# Editing a minibinder against a bacterial VOC family protein

The target is a bacterial VOC family protein.

Target sequence: MSAWKPEGYPSLSSYVLVEDAERAIRFIEQVFDALRLRMIPADQAGKWRHAELRIDDSVLMIADALPGYSARPADLHLYVRDVDAVHARAVSLGATSVQDPQRKDDEDKRGGFKGPGDITWWVATRGSTAGSP

Starting binder: SSFLEKEFNLKEEELKAVGMTKEDLKKVRKVLREEPEKFIKLLSEVVPNMSEEEAKKLYNGDEEITSKYREFIVLNPPQIASRILRKL

Computed backbone of the complex, before any changes:
């Protein structure tokens, strides 16, 4: 066990403040196969003062906007094994496509979608056509 | 363990959320009941920071280890089941 941070946590994590964290969390769970770690409810029913989602090797921190902690848009980038599948899944769950998956002038196939909590996800798969490990 | 059996008794909405069918759940639950060493290994591979020794103790109902992992497992049953299924 690490003396200064929890085992398996990256030292840097994004922390996003949103208007409906539970809805954003459920979307992230379904699209990215995320796992809930520490979950701390707020005093207001149905709201999270602090939540943590494991996404592959990373941890996203998320909370409901509360007095003194306003919600704000976020842009997050995530490498995924199959950007076509992830993008299609997000749209099928109600996200708005901001960029259909497409090859760029580098090694990445990239797309983007806006989901709950005003979070824009920029997703990419590096290398071969699709589904490359 | 009666704890694991309970938590992996997933409802229809939970299965839908992870793209699993009732038949997929039957496969995971069959391994849980009939292949303890395989289930223990898979559990340790899909639960972050869980050793095979801890997975074995959890499978066998150890109170201390169950208490250590209860919150994580209660929070994530369909995701854990889905991850196990993908490794079968």
């Amino acid at each position: 066990m690490s003396a200064w941070k929890p085992e398996g946590y990256p030292s840097l994590s994004s922390y996003v403040l949103v208007e409906d964290a539970e809805r954003a969390i459920r979307f992230i769970e379904q699209v990215f196969d995320a796992l809930r770690l520490r979950m701390i409810p707020a005093d207001q029913a149905g709201k999270w003062r602090h939540a943590e989602l494991r996404i592959d090797d990373s941890v996203l921190m998320i909370a409901d906007a509360l007095p003194g902690y306003s919600a704000r848009p976020a842009d997050l980038h995530l490498y995924v094994r199959d950007v076509d599948a992830v993008h299609a899944r997000a749209v099928s769950l109600g996200a708005t496509s901001v960029q259909d998956p497409q090859r760029k002038d580098d090694e990445d196939k990239r797309g983007g979608f806006k989901g709950p909590g005003d979070i824009t996800w920029w997703v990419a798969t590096r290398g071969s056509t699709a589904g490359s490990p | 363990s009666s704890f694991l059996e309970k938590e992996f008794n997933l409802k229809e909405e939970e299965l839908k959320a992870v793209g699993m069918t009732k038949e997929d759940l039957k496969k995971v639950r069959k391994v849980l009941r009939e292949e303890p060493e395989k289930f223990i290994k898979l559990l340790s591979e899909v639960v972050p920071n869980m050793s095979e020794e801890e997975a074995k103790k959890l499978y066998n109902g150890d109170e201390e280890i169950t208490s250590k992992y209860r919150e994580f497992i209660v929070l994530n049953p369909p995701q854990i089941a889905s991850r196990i299924l993908r490794k079968l």

All structures and effects on binding here are a prediction model's presumably reasonable guesses, not measurements.

## The binder's C-terminal helix

The first mutant combines Pro77Ala and Arg83His in helix 6, the binder's C-terminal helix. Pro77 has no lasting target contact, while Arg83 rests on target Leu35 and holds target Asp33 by a salt bridge and a backbone hydrogen bond. The modelled interaction gets much weaker, with no reliable binding pose. Losing the grip on Asp33 without a replacement is the likely cause, though this mutant cannot separate the edits.

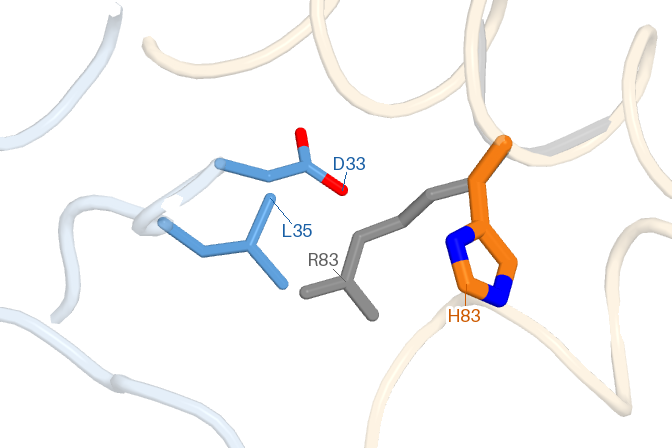
Arg83His near target Asp33 and Leu35, overlaid on the baseline pose, with the old side chain gray, the new one orange and target residues blue. Each close-up shows one of several predicted models, with close polar atoms joined by dashes; the text counts only contacts that most of the models share.

Next, Arg83His comes with Ala17Ser, Phe72Ser and Gln79Tyr. Ala17, in helix 2, touches target Gln30; in helix 6, Phe72 covers target Leu35 and Leu37, and Gln79 also meets Leu35. The result is a far weaker modelled interaction and an uncertain placement. Serine probably leaves the leucines uncovered, but any of the edits could contribute.

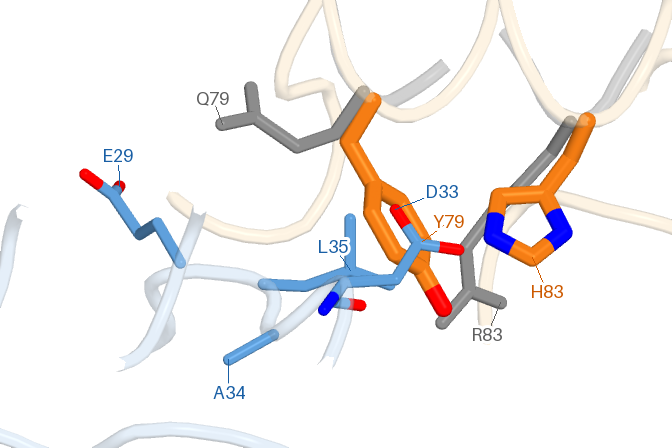
Gln79Tyr and Arg83His overlaid on the baseline pose, near target Glu29, Asp33, Ala34 and Leu35.

Another mutant carries Val28Leu, Thr66Ile, Phe72Ile and Gln79Tyr. Val28 (helix 3) and Thr66 (helix 6) make no regular target contact, whereas Phe72 and Gln79 share target Leu35. Again the modelled interaction weakens greatly, and no dependable pose emerges. Keeping Arg83 is evidently not enough; the fit around Leu35 may matter too.

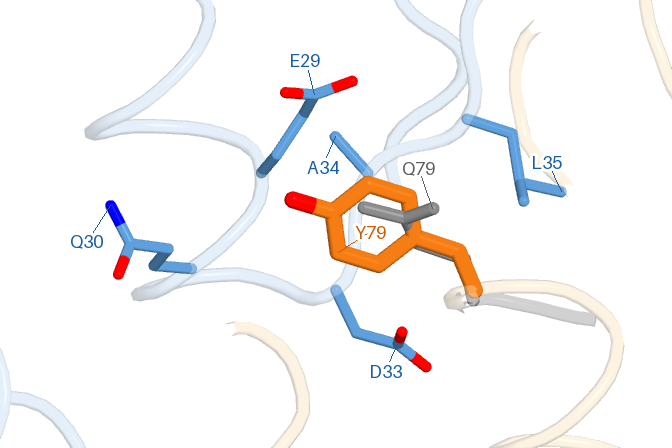
Gln79Tyr overlaid on the baseline pose, near target Glu29, Gln30, Asp33 and Leu35.

Asn76Ser and Arg83Ala shorten two side chains: Asn76 lies against target Leu35 and Arg36 and hydrogen-bonds to the latter's backbone, while Arg83 pairs with target Asp33. This leaves the modelled interaction far weaker, without a trustworthy pose. Presumably serine cannot reach as far, and alanine cannot form a salt bridge. The starting design remains the baseline.

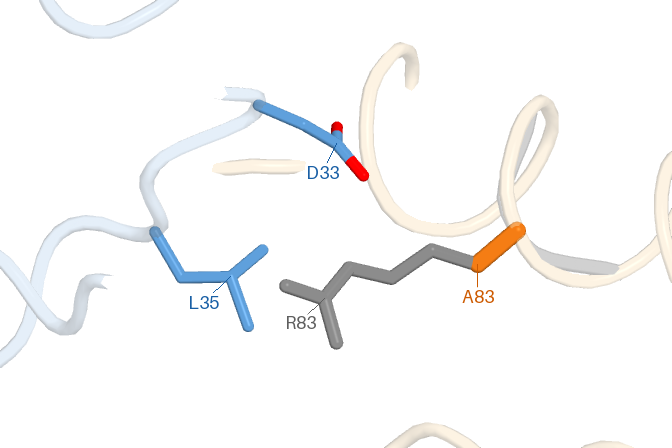
Arg83Ala overlaid on the baseline pose, beside target Asp33 and Leu35.

## Helix 2, the loop and the edges of the interface

Ala17Glu alone changes the binder's small contact with target Gln30. The modelled interaction stays about the same, and the edit is not kept. Glu17 forms a salt bridge with target Arg26, but such pairs often gain little, since both charges are already comfortable in water.

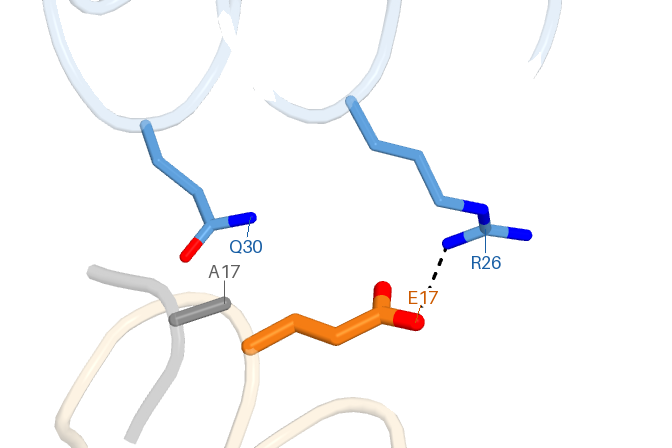
Ala17Glu with target Arg26 and Gln30.

Asn49Asp alters a binder loop residue that leans on target Glu7 and hydrogen-bonds to its backbone. Here the modelled interaction gets stronger, making this the new baseline. Asp49 only grazes target Glu7, Gly8 and Arg54, so direct contacts explain little. Attraction to the positive Arg54 is a plausible reason.

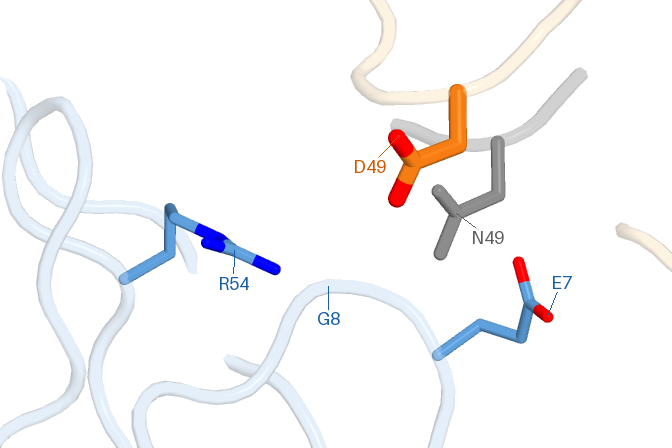
Asn49Asp with target Glu7, Gly8 and Arg54.

Ile65Thr and Pro77Ala replace helix 6 residues that have no consistent target partner. The modelled interaction strengthens, and both edits join the baseline. Neither new residue engages the target, although binder Pro48 now rests against target Arg54. Alanine may give a more regular helix than proline, but the credit cannot be divided. The result also points toward Arg83His as the trouble in the first mutant.

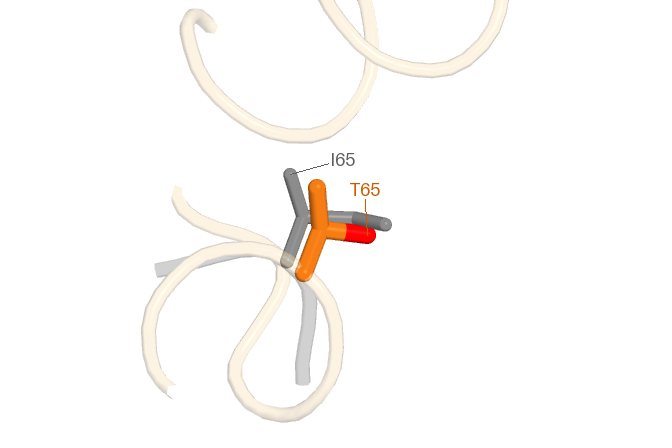
Ile65Thr, with no target residue close enough to draw.

## Around target Glu29, Gln30 and Asp33

Ser82Arg puts a long, positive side chain in place of a helix 6 serine with no stable target contact. A weaker modelled interaction follows, and the edit is dropped. Arg82 hydrogen-bonds to the backbone of target Gln30 but sits near target Arg89, and binder Gln79 loses its packing against target Leu35. With binder Arg83 and Arg86 already nearby, the extra charge may bring repulsion without finding an acidic partner.

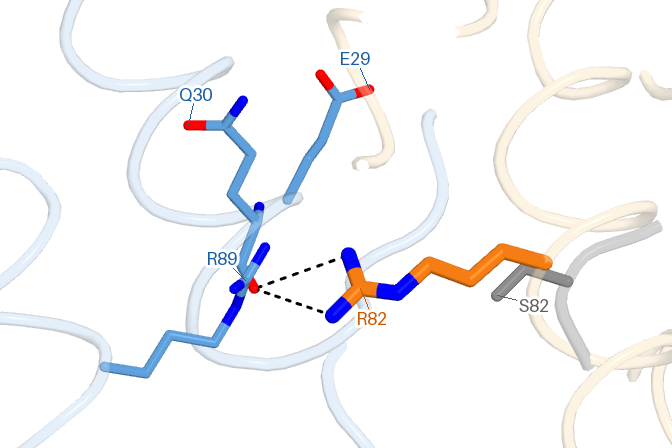
Ser82Arg with target Glu29, Gln30 and Arg89.

Gln79Ser trims a residue that, in the current baseline, touches target Leu35 and hydrogen-bonds to the backbone of target Glu29. The modelled interaction weakens. Ser79 merely brushes target Glu29, Ala34 and Leu35, and binder Pro48 comes off target Arg54. Serine seems too short to span the target's helix and strand as glutamine does.

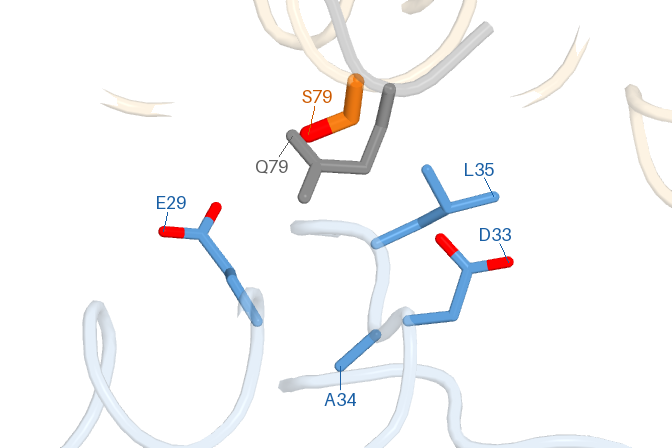
Gln79Ser with target Glu29, Asp33, Ala34 and Leu35.

The next mutant combines Phe72Pro, Leu75Ser, Gln79Arg and Arg86Trp. Besides the contacts of Phe72 and Gln79, this affects Leu75, which lies on target Arg36 and Met39, and Arg86, which forms a salt bridge with target Asp33. The modelled interaction becomes much weaker, and the binder cannot be placed reliably. A helix-breaking proline, reduced hydrophobic cover and a lost charge pair are all reasonable suspects.

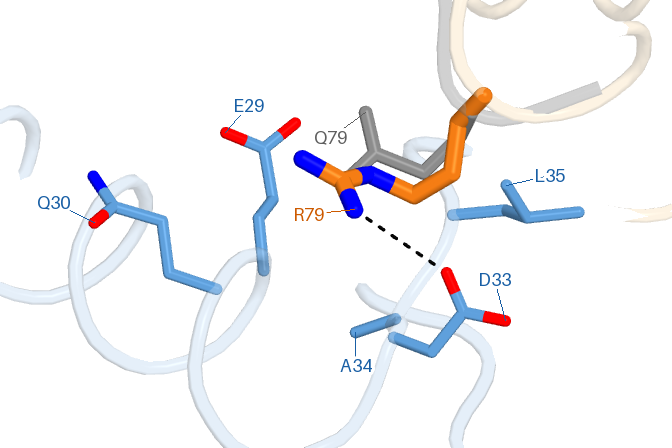
Gln79Arg with target Glu29, Gln30, Asp33 and Leu35.

Ala17Glu and Ser82Arg now return alongside Thr66Val and Arg83Leu. In the baseline, Ala17 just skims target Gln30, Thr66 and Ser82 lack regular partners, and Arg83 holds target Asp33 while touching Leu35. Together the edits make the modelled interaction stronger, and all are carried forward.

Glu17 lies against target Arg26 and forms a salt bridge with it, while Val66 stays out of the interface. Arg82 packs against target Gln30, hydrogen-bonds to its backbone and now pairs with Asp33, which Leu83 also touches. Since Ser82Arg alone is unfavorable, a likely reading is that removing Arg83 lets Arg82 take over the salt bridge without crowding positive charges. No individual edit is shown to cause the gain.

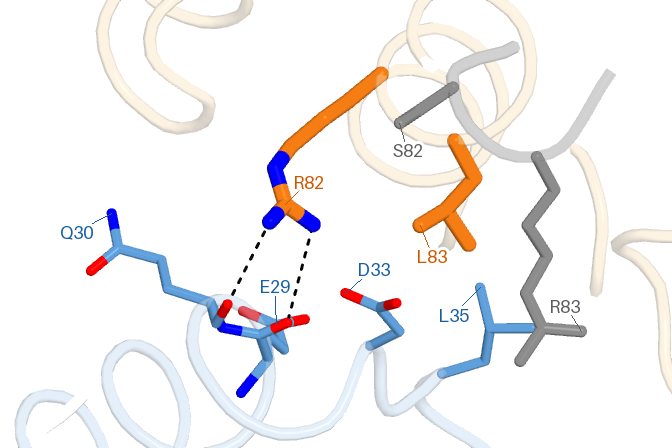
Arg83Leu and Ser82Arg with target Glu29, Gln30, Asp33 and Leu35.

On this baseline, Ile80Asn and Leu83Lys replace a glancing contact with target Leu35 and the packing against target Asp33, respectively. The modelled interaction weakens sharply, leaving no credible pose. Lysine may bring back the crowding of charges, while asparagine is both more polar and a poorer helix former than isoleucine.

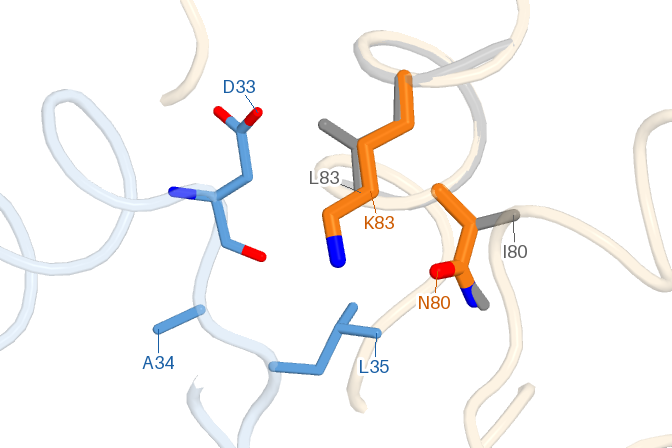
Leu83Lys and Ile80Asn overlaid on the baseline pose, near target Asp33, Ala34 and Leu35.

## The target's Leu35 strand and the adjoining loop

Asn76Ser is next paired with Arg86Asn. Asn76 supplies the hydrogen bond to the backbone of target Arg36, and Arg86 pairs with target Asp33 while lying near target Arg89. The modelled interaction is far weaker, and the binder's position becomes uncertain. Both mutants containing Asn76Ser behave this way, suggesting that the backbone bond matters, though each also removes an arginine from Asp33.

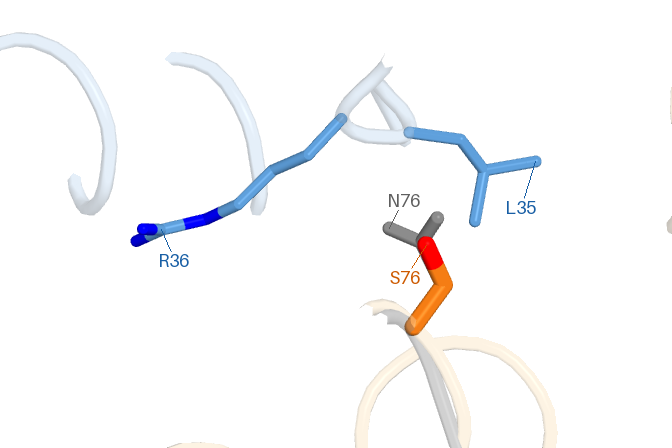
Asn76Ser overlaid on the baseline pose, beside target Leu35 and Arg36.

Phe72Trp and Ile80Met exchange hydrophobic residues for others, where Phe72 spans target Leu35 and Leu37 and Ile80 hardly reaches Leu35. A large weakening of the modelled interaction results. Trp72 keeps Leu35 and hydrogen-bonds to the backbone of target Arg36, but no longer covers Leu37; Met80 remains marginal. The bigger ring may fit the leucine pair poorly, although methionine could share the blame.

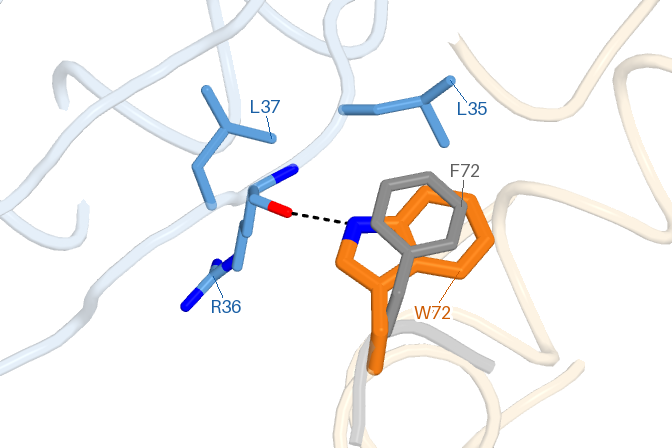
Phe72Trp with target Leu35, Arg36 and Leu37.

Leu75Gln and Arg82Trp change the leucine on target Arg36 and Met39 and the arginine linking target Gln30 and Asp33. With these, the modelled interaction gets much weaker and no convincing pose remains. Glutamine probably suits the methionine surface less well, and tryptophan has no charge to offer Asp33.

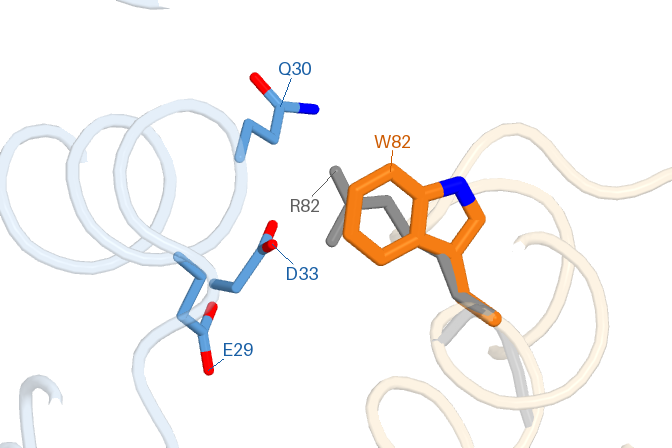
Arg82Trp overlaid on the baseline pose, near target Glu29, Gln30 and Asp33.

Arg82Lys and Arg86Ser replace the binder arginines paired with target Asp33. The modelled interaction comes out weaker. Lys82 only grazes target Gln30, and Ser86 has no persistent contact. Positive charge at binder position 82 appears insufficient here, perhaps because lysine lacks arginine's reach and broad hydrogen-bonding group, though losing Arg86 could also explain the drop.

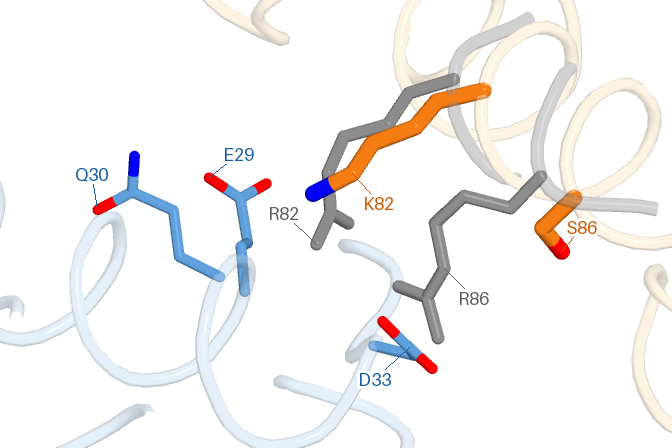
Arg82Lys and Arg86Ser with target Glu29, Gln30 and Asp33.

Pro48Arg comes with Gln79Leu. The loop proline sits on target Leu35 and Arg54, while Gln79 packs against target Glu29 and Leu35 and hydrogen-bonds to the backbones of Glu29 and Ala34. The modelled interaction turns far weaker. Arg48 meets target Arg54 and Asp57, bringing the arginines' like charges together. Leu79 touches target Glu29, Asp33 and Leu35 but cannot make glutamine's hydrogen bonds. Elsewhere, binder Leu75 loses target Met39, and binder Glu17 trades packing on target Arg26 for a backbone hydrogen bond with Gln30. Repulsion and the lost polar bonds may both unsettle the fit.

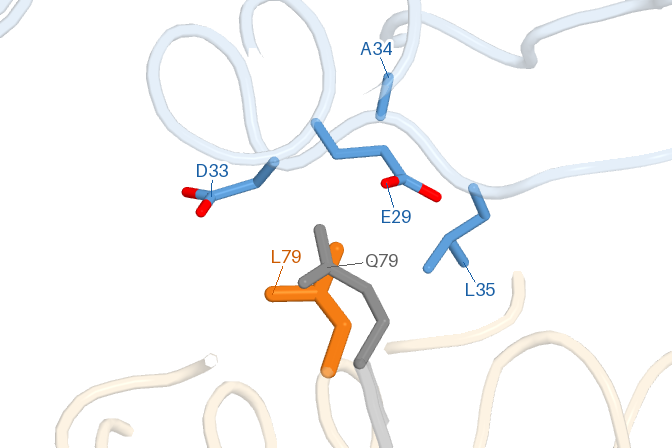
Gln79Leu with target Glu29, Asp33, Ala34 and Leu35.

## The interface as a whole

The best design carries Ala17Glu, Asn49Asp, Ile65Thr, Thr66Val, Pro77Ala, Ser82Arg and Arg83Leu. Its modelled interaction is far stronger than the starting binder's, and its interface is predicted with confidence.

Final binder: SSFLEKEFNLKEEELKEVGMTKEDLKKVRKVLREEPEKFIKLLSEVVPDMSEEEAKKLYNGDEETVSKYREFIVLNAPQIARLILRKL

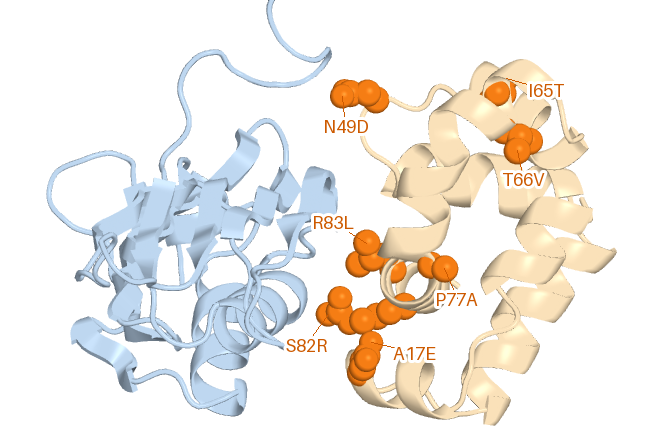
The final complex, with the target pale blue, the binder pale orange and side chains that differ from the start as orange spheres.

The predictions favor a binder helix that covers the target's strand and hydrogen-bonds to its backbone. Binder Phe72 and Leu75 supply hydrophobic cover for target Leu35, Leu37 and Met39, while the amides of binder Asn76 and Gln79 reach the target backbone at Arg36, Glu29 and Ala34. Of these binder positions, only 79 is tested alone.

At target Asp33, they favor arginines at binder positions 82 and 86, with a neutral leucine at 83. Around the edges, binder Pro48 packs against target Leu35 and Arg54, and acidic residues complement the target's arginines: Asp49 ends up in a salt bridge with Arg54, and Glu17 pairs with Arg26, although that edit alone changes little.

The modelled results argue against shortening the amides, replacing Phe72, making Leu75 polar or removing a partner of target Asp33 without a substitute. They also discourage placing positive charge beside target Arg54, or at binder positions 82, 83 and 86 all at once.